# Editing a nanobody against a DUF559 domain-containing protein

Our target was a bacterial DUF559 domain-containing protein: MSMERFSREEQNRRARELRRNMTPEERLLWSRLRSNQMGVAFRKQQALGFYFADFVCFEKKLVVELDGSQHAGSEYDAVRDAELRARGFTVLRFWNNEVRENLEGVMERIAEALA

The starting nanobody, numbered sequentially along its chain, was: QVQLQESGGGLVQAGGSLRLSCAASGSIFSKLDMGWYRQAPGKQRELVAVIVLELTNYADSVKGRFTISRDNAKNTVYLQMDSLRPEDTAVYYCNARYFEDPDEDYWGQGTQVTVSS

Predicted starting complex, target first:
């Protein structure tokens, strides 16, 4: 697979901006993922090649994405998700209202994906 | 630099209630995400409840029995603990994080809760 890459500086700048601008829903989910609380390590706001992920577990190759994170529209999300899946990642996507209204269900789906 | 002080712990019989308080100082309270953690002897510290703005979430083991709330005017977060069980016995810690730096934890000294059968 041949992919164009952002410069190292551009990737770093985008990562810094995203970390500063986590939504309340992203912060709520992070409070449950951080500190190996699910038995594996997650990283937040992680650059993955040309793409950026809200949360990543490298050990299990799991990406978790929340709707409304500030990136381009659904067409770009579909291309990114397909490329991540081609690299062996499982990609779970949740709407912000799912996190607000049913965080327990979100955590159950994440736990199933980590199993 | 955030300073947190817990209060309200103590000894209580199973089925009873306690209300923990955590007063925060040294920060702009509205910029803090707050939570309660607990640690029983020989166990790892675990999340009990978290409050992000008006959003709340609870560990399964306490859902329906514990309620987290905040009073911005008093710079205080509360944990109302009802229907207490012996397995709730632990040191309870207040936690704060700035929403702009969610990896930097601030902790109180902890308050002991002991639930007798």

Every structure and every effect on binding here was a computer prediction, not a measurement.

## Round 1: V52L/Y58E

For V52L/Y58E, the model expected binding to fall sharply from that of the starting design, our first template. In the binder's CDR2, Val52 had nestled against the target's Pro24, Arg27 and Leu28, while Tyr58 only grazed its Arg32 and Glu104. The variant could not be placed reliably. Leucine may have crowded the patch, or the new glutamate may have repelled target Glu104.

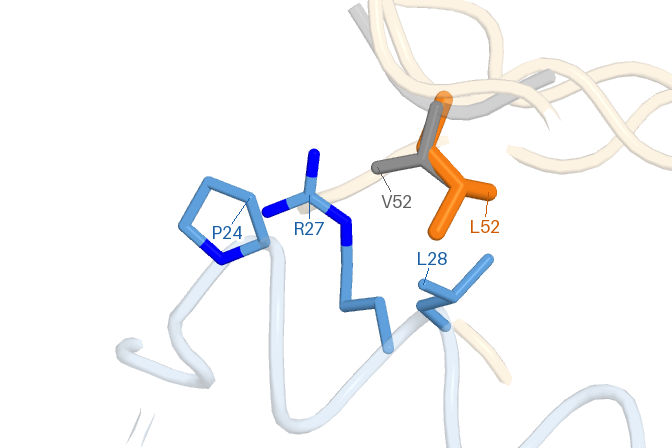
V52L laid onto the template's pose near Pro24, Arg27 and Leu28, with the old side chain gray, the new one orange and target residues blue. Here and below, any dashes link polar atoms that lie close in one sampled model; the text follows the consensus of the predictions, so the two can differ.

## Round 2: N57S/R97V

The predicted effect of N57S/R97V was stronger binding. In CDR2, Ser57 kept asparagine's hydrogen bond to target Arg32 but gave up contact with target Leu103. Now notice the charges: Arg97, in CDR3, had sat against the target's equally positive Arg34. Valine only brushed that residue, and relief of the repulsion plausibly helped. The binder's Asn95 also gained a hydrogen bond to Arg34, and its Pro102 reached target Arg19. This variant became the template.

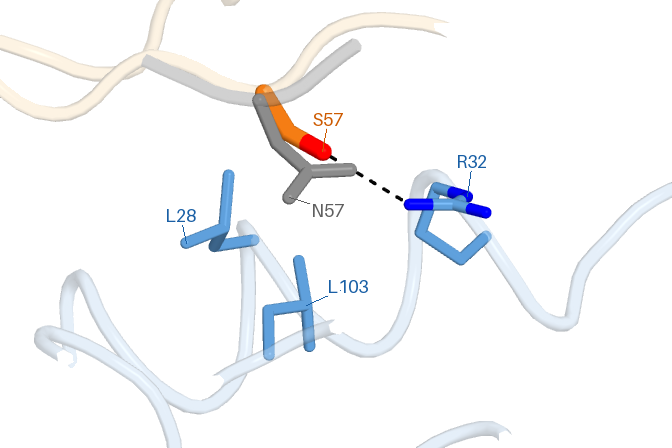
N57S beside target Leu28, Arg32 and Leu103.

## Round 3: L53F/L55E

Predicted engagement of the target by the L53F/L55E variant waned severely. Both CDR2 leucines had rested on target Pro24, and Leu55 also met target Leu28 and Arg100. No trustworthy arrangement emerged. A charged glutamate probably suited this greasy surface poorly, though the bulky phenylalanine may have contributed.

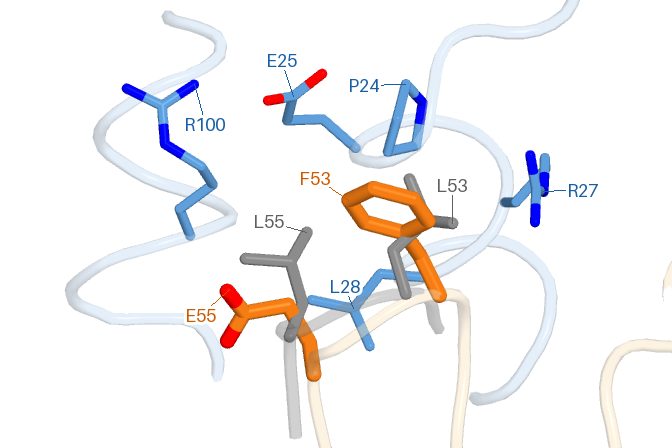
L53F/L55E near target Pro24, Glu25, Arg27, Leu28 and Arg100.

## Round 4: D33E/N95S

Carrying D33E/N95S, the binder was expected to attach far less firmly. Its Asp33, in CDR1, had formed a salt bridge with target Arg27, and its Asn95 had hydrogen-bonded to target Arg34. The docking became uncertain. Lengthening one side chain and shortening the other may have spoiled the distances these bonds needed.

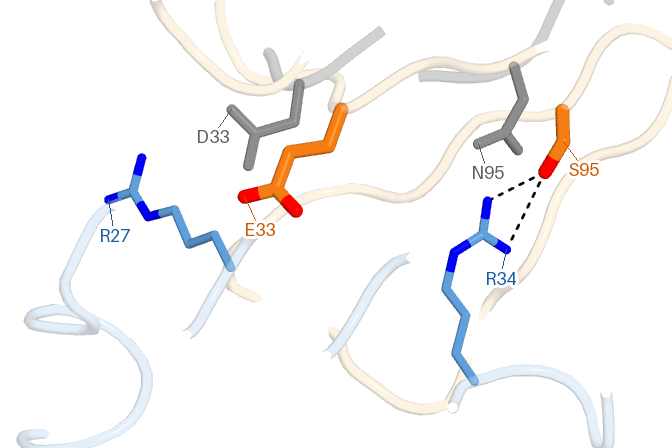
D33E/N95S with target Arg27 and Arg34.

## Round 5: L55Y/D105A

For L55Y/D105A, the model expected a steep drop in binding. It found no dependable fit. Tyrosine may have been too large for Leu55's place against target Pro24 and Leu28, and alanine could not replace the salt bridge from CDR3's Asp105 to target Arg34. Either could have been responsible.

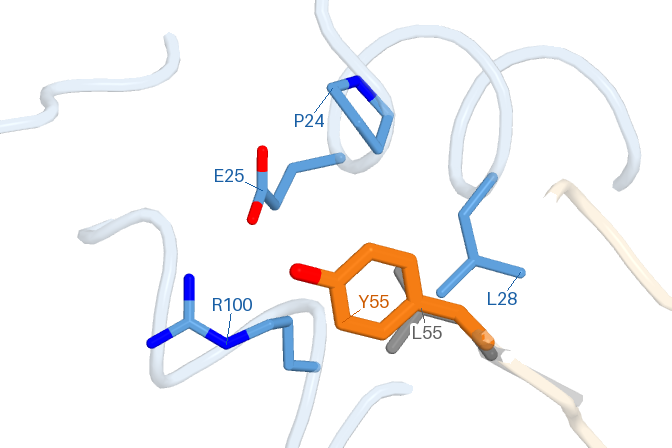
L55Y near target Pro24, Glu25, Leu28 and Arg100.

## Round 6: V52P/P102L

The computed effect of V52P/P102L was much weaker binding. Binder Val52 had covered the target's Pro24 patch, and Pro102 had lain against its Arg19, Met22 and Lys44. The variant's position was unresolved. Proline restricts the backbone, so adding one and removing another could have reshaped both CDR2 and CDR3.

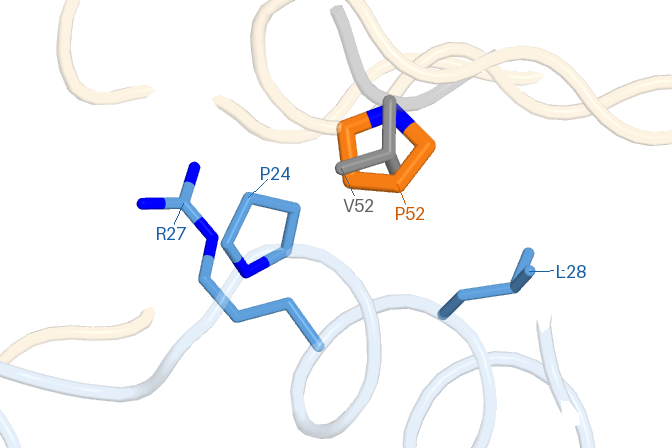
V52P near target Pro24, Arg27 and Leu28.

## Round 7: L55E/N95E

Modelled engagement by the L55E/N95E variant dropped dramatically. You might have expected a glutamate replacing binder Asn95 to attract its partner, target Arg34, yet no convincing complex formed. As in round 3, the variant put a charge in Leu55's largely hydrophobic site, which may have outweighed any attraction.

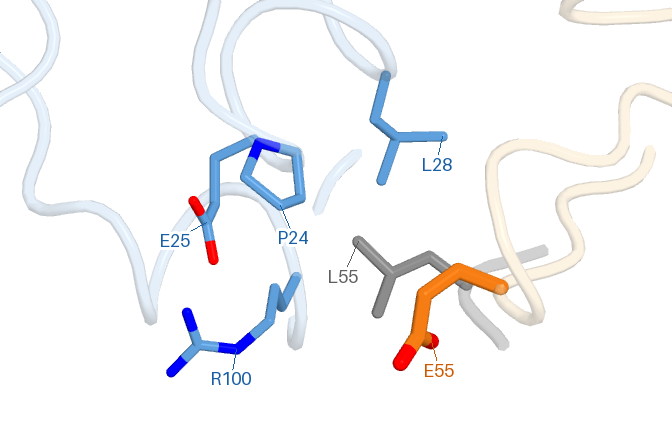
L55E near target Pro24, Glu25, Leu28 and Arg100.

## Round 8: D33N/D105E

Carrying D33N/D105E, the binder was predicted to hold on much less firmly. Its two aspartates had formed salt bridges with target Arg27 and Arg34, respectively. One edit removed a charge and the other extended its reach. With no reliable placement to inspect, we could only suspect that these pairings needed both charge and geometry.

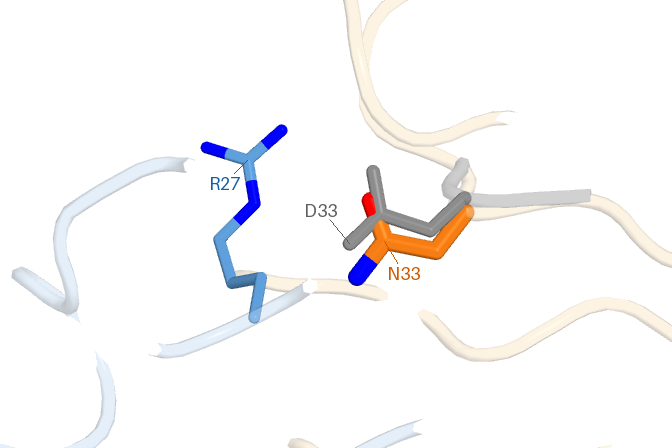
D33N laid onto the template's pose beside target Arg27.

## Round 9: L53K/F99Y

For L53K/F99Y, the model expected binding to rise. Binder Lys53 still leaned on target Pro24, presumably through its hydrocarbon stem. In CDR3, Tyr99 kept phenylalanine's contact with target Arg27 and added a hydrogen bond to it, the sort of gain a hydroxyl allows. Backbone hydrogen bonds also appeared from Tyr99 to target Lys44 and from binder Glu100 to target Arg19, while Pro102 left Lys44. These new bonds may have explained the improvement, and both edits entered the template.

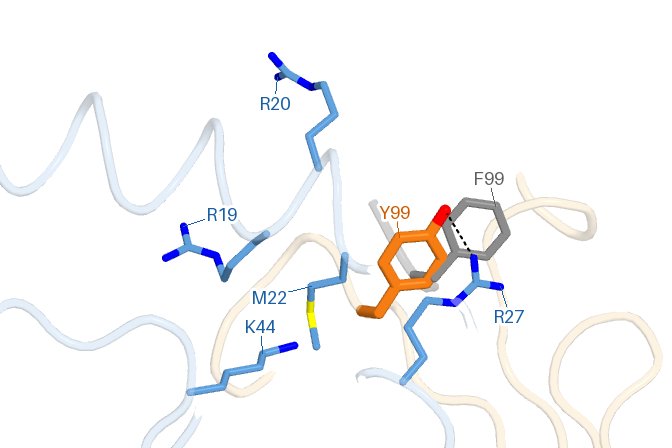
F99Y among target Arg19, Arg20, Met22, Arg27 and Lys44.

## Round 10: D33G/L55P

The predicted effect of D33G/L55P was far weaker binding. Glycine removed the side chain that paired with target Arg27. Proline replaced the binder leucine that by now spanned target Pro24, Glu25, Leu28 and Arg100. The model could not settle on a complex, perhaps because a salt bridge and a hydrophobic anchor went together.

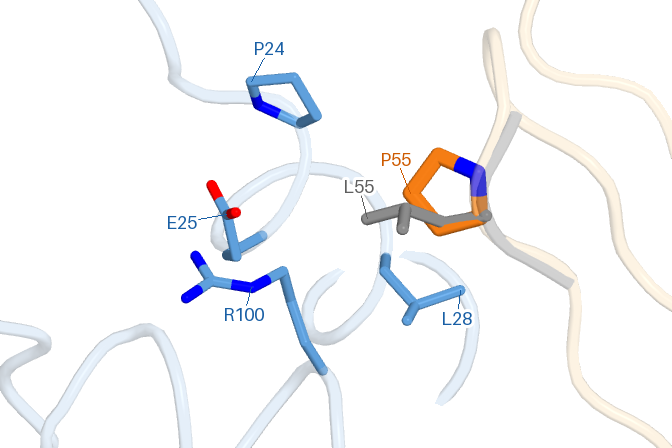
L55P laid onto the template's pose near target Pro24, Glu25, Leu28 and Arg100.

## Round 11: V52P/E100D

Computed engagement by the V52P/E100D variant fell away steeply. Binder Glu100 had made a salt bridge to target Arg20, alongside its backbone bond to Arg19, and aspartate offered less reach. The docking was again unreliable. The shared feature with round 6 was proline replacing Val52, which raised suspicion of that edit without isolating it.

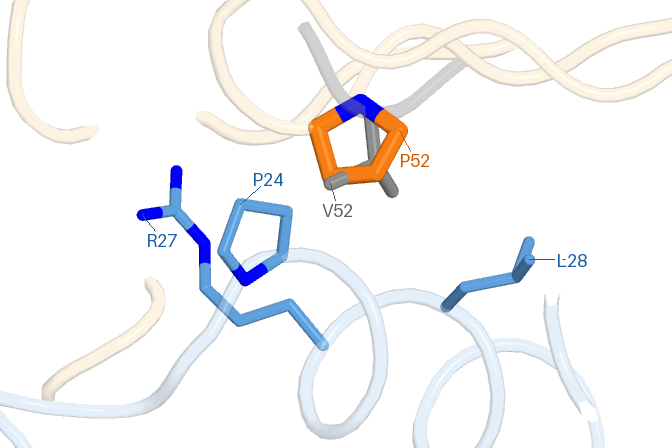
V52P beside target Pro24, Arg27 and Leu28.

## Round 12: V52G/D101P

Carrying V52G/D101P, the binder was expected to attach much more loosely. No credible fit was found. Glycine left nothing to fill Val52's place against target Pro24, Arg27 and Leu28. Proline, meanwhile, may have distorted CDR3 where Asp101 had made a backbone hydrogen bond to target Lys44.

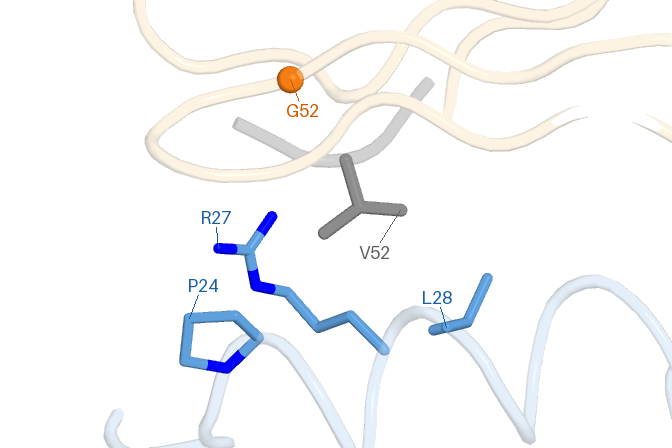
V52G near target Pro24, Arg27 and Leu28.

## Round 13: V97S/D101N

For V97S/D101N, the model expected binding to fall a long way. In this template, Val97 had rested against target Arg34, and Asp101 had bonded to target Lys44. Neither replacement kept a consistent contact. The binder also lost Val50's contact with target Ser31 and Glu100's salt bridge to target Arg20. Losses so scattered suggested that the binder had shifted.

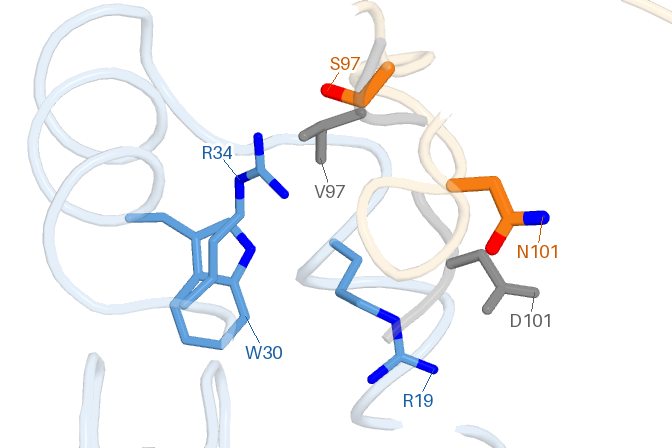
V97S/D101N with target Arg19, Trp30 and Arg34.

## Round 14: Y99K/D101S

The modelled effect of Y99K/D101S was weaker binding. Binder Lys99 still touched target Arg27, but it lacked tyrosine's hydrogen bonds and put positive beside positive, a plausible penalty. Ser101 made no lasting contact, Val97 left target Arg34, and Glu100 lost its bonds to target Arg19 and Arg20. Binder Pro102 and Asp103 picked up target Lys44, apparently without compensating.

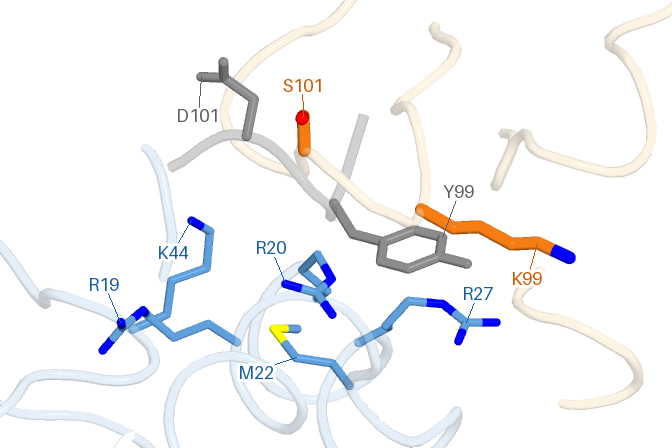
Y99K/D101S among target Arg19, Arg20, Met22, Arg27 and Lys44.

## Round 15: S57G/Y58K

Predicted engagement by the S57G/Y58K variant waned markedly. Binder Gly57 lost serine's hydrogen bond to target Arg32. Lys58 merely skimmed target Arg32 and Glu104, gaining no salt bridge. Over in CDR3, Val97's contact with Arg34 and the backbone bonds of Tyr99 and Glu100 disappeared, though Pro102 and Asp103 gained target Lys44. A loosened CDR2 may have unsettled the wider interface.

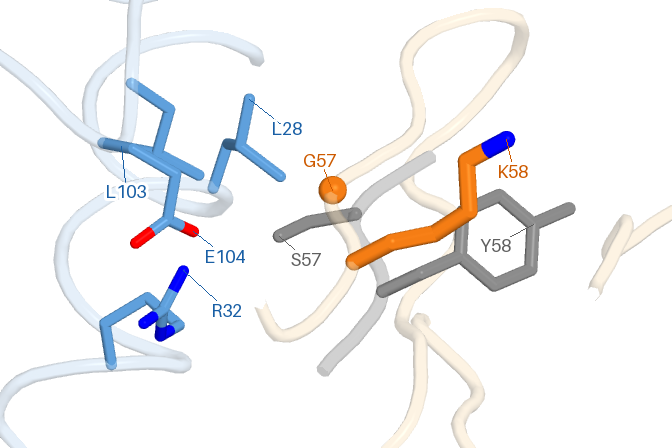
S57G/Y58K near target Leu28, Arg32, Leu103 and Glu104.

## Round 16: V97M/E100G

Carrying V97M/E100G, the binder was predicted to attach more firmly. Yet Met97 only grazed target Arg34, and Gly100 gave up glutamate's bonds to target Arg19 and Arg20, so the local contacts did not explain the gain. Binder Tyr99 traded its backbone bond to target Lys44 for close contact with that residue and Trp30. The binder's Lys63 settled against target Glu104, and its Pro102 left Arg19. Perhaps glycine's flexibility let CDR3 seat differently. Both edits were kept.

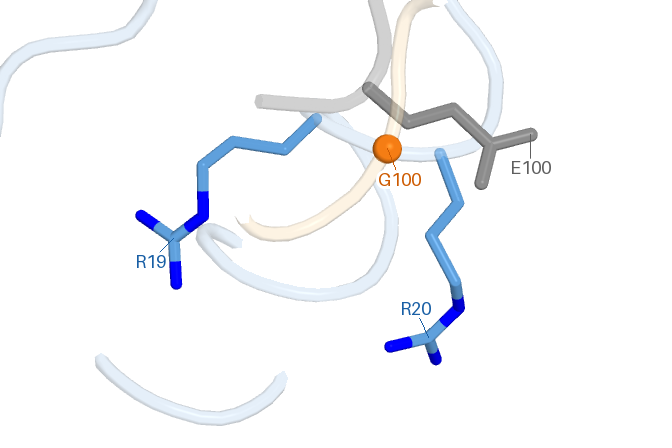
E100G near target Arg19 and Arg20.

## The resulting design

Round 16 gave the best design overall, carrying L53K/N57S/R97M/F99Y/E100G relative to the start. Its predicted binding was far better than the original's, with moderate confidence in the interface.

Its sequence was: QVQLQESGGGLVQAGGSLRLSCAASGSIFSKLDMGWYRQAPGKQRELVAVIVKELTSYADSVKGRFTISRDNAKNTVYLQMDSLRPEDTAVYYCNAMYYGDPDEDYWGQGTQVTVSS

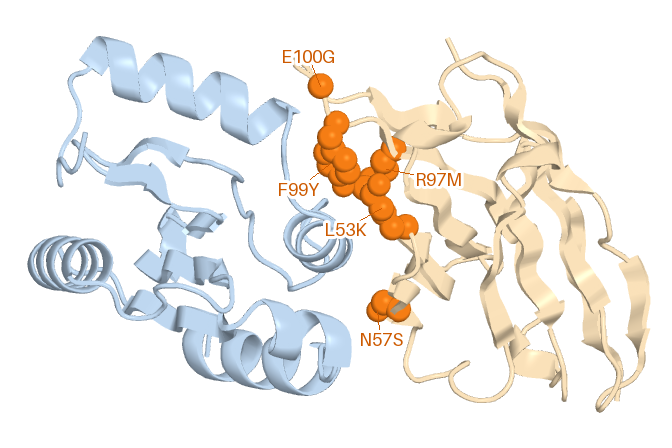
The whole final complex, with the target pale blue, the binder pale orange and side chains that differ from the start as orange spheres.

## What this target wanted

Because edits came in pairs, these preferences were inferences. The predictions favored hydrophobic cover for the helical patch around target Pro24 and Leu28, supplied by binder Val52 and Leu55. Every variant that changed either fared much worse, whereas neighboring position 53 accepted lysine.

Around that patch, they favored acidic and polar partners for the target's positive residues: Asp33 for Arg27, Ser57 for Arg32, Asp103 for Lys44, and Tyr37, Asn95 and Asp105 for Arg34. Framework Lys63 paired with target Glu104. At binder position 99, they favored tyrosine, lying against target Met22, Arg27, Trp30 and Lys44. Position 97 did best with uncharged, hydrophobic valine or methionine, and position 100 did not need its salt bridge.

The predictions argued against positive side chains facing target Arg27 or Arg34, against proline or glycine in place of the CDR2 anchors, and against disturbing binder Asp33, Asp101 or Asp105, even with similar residues.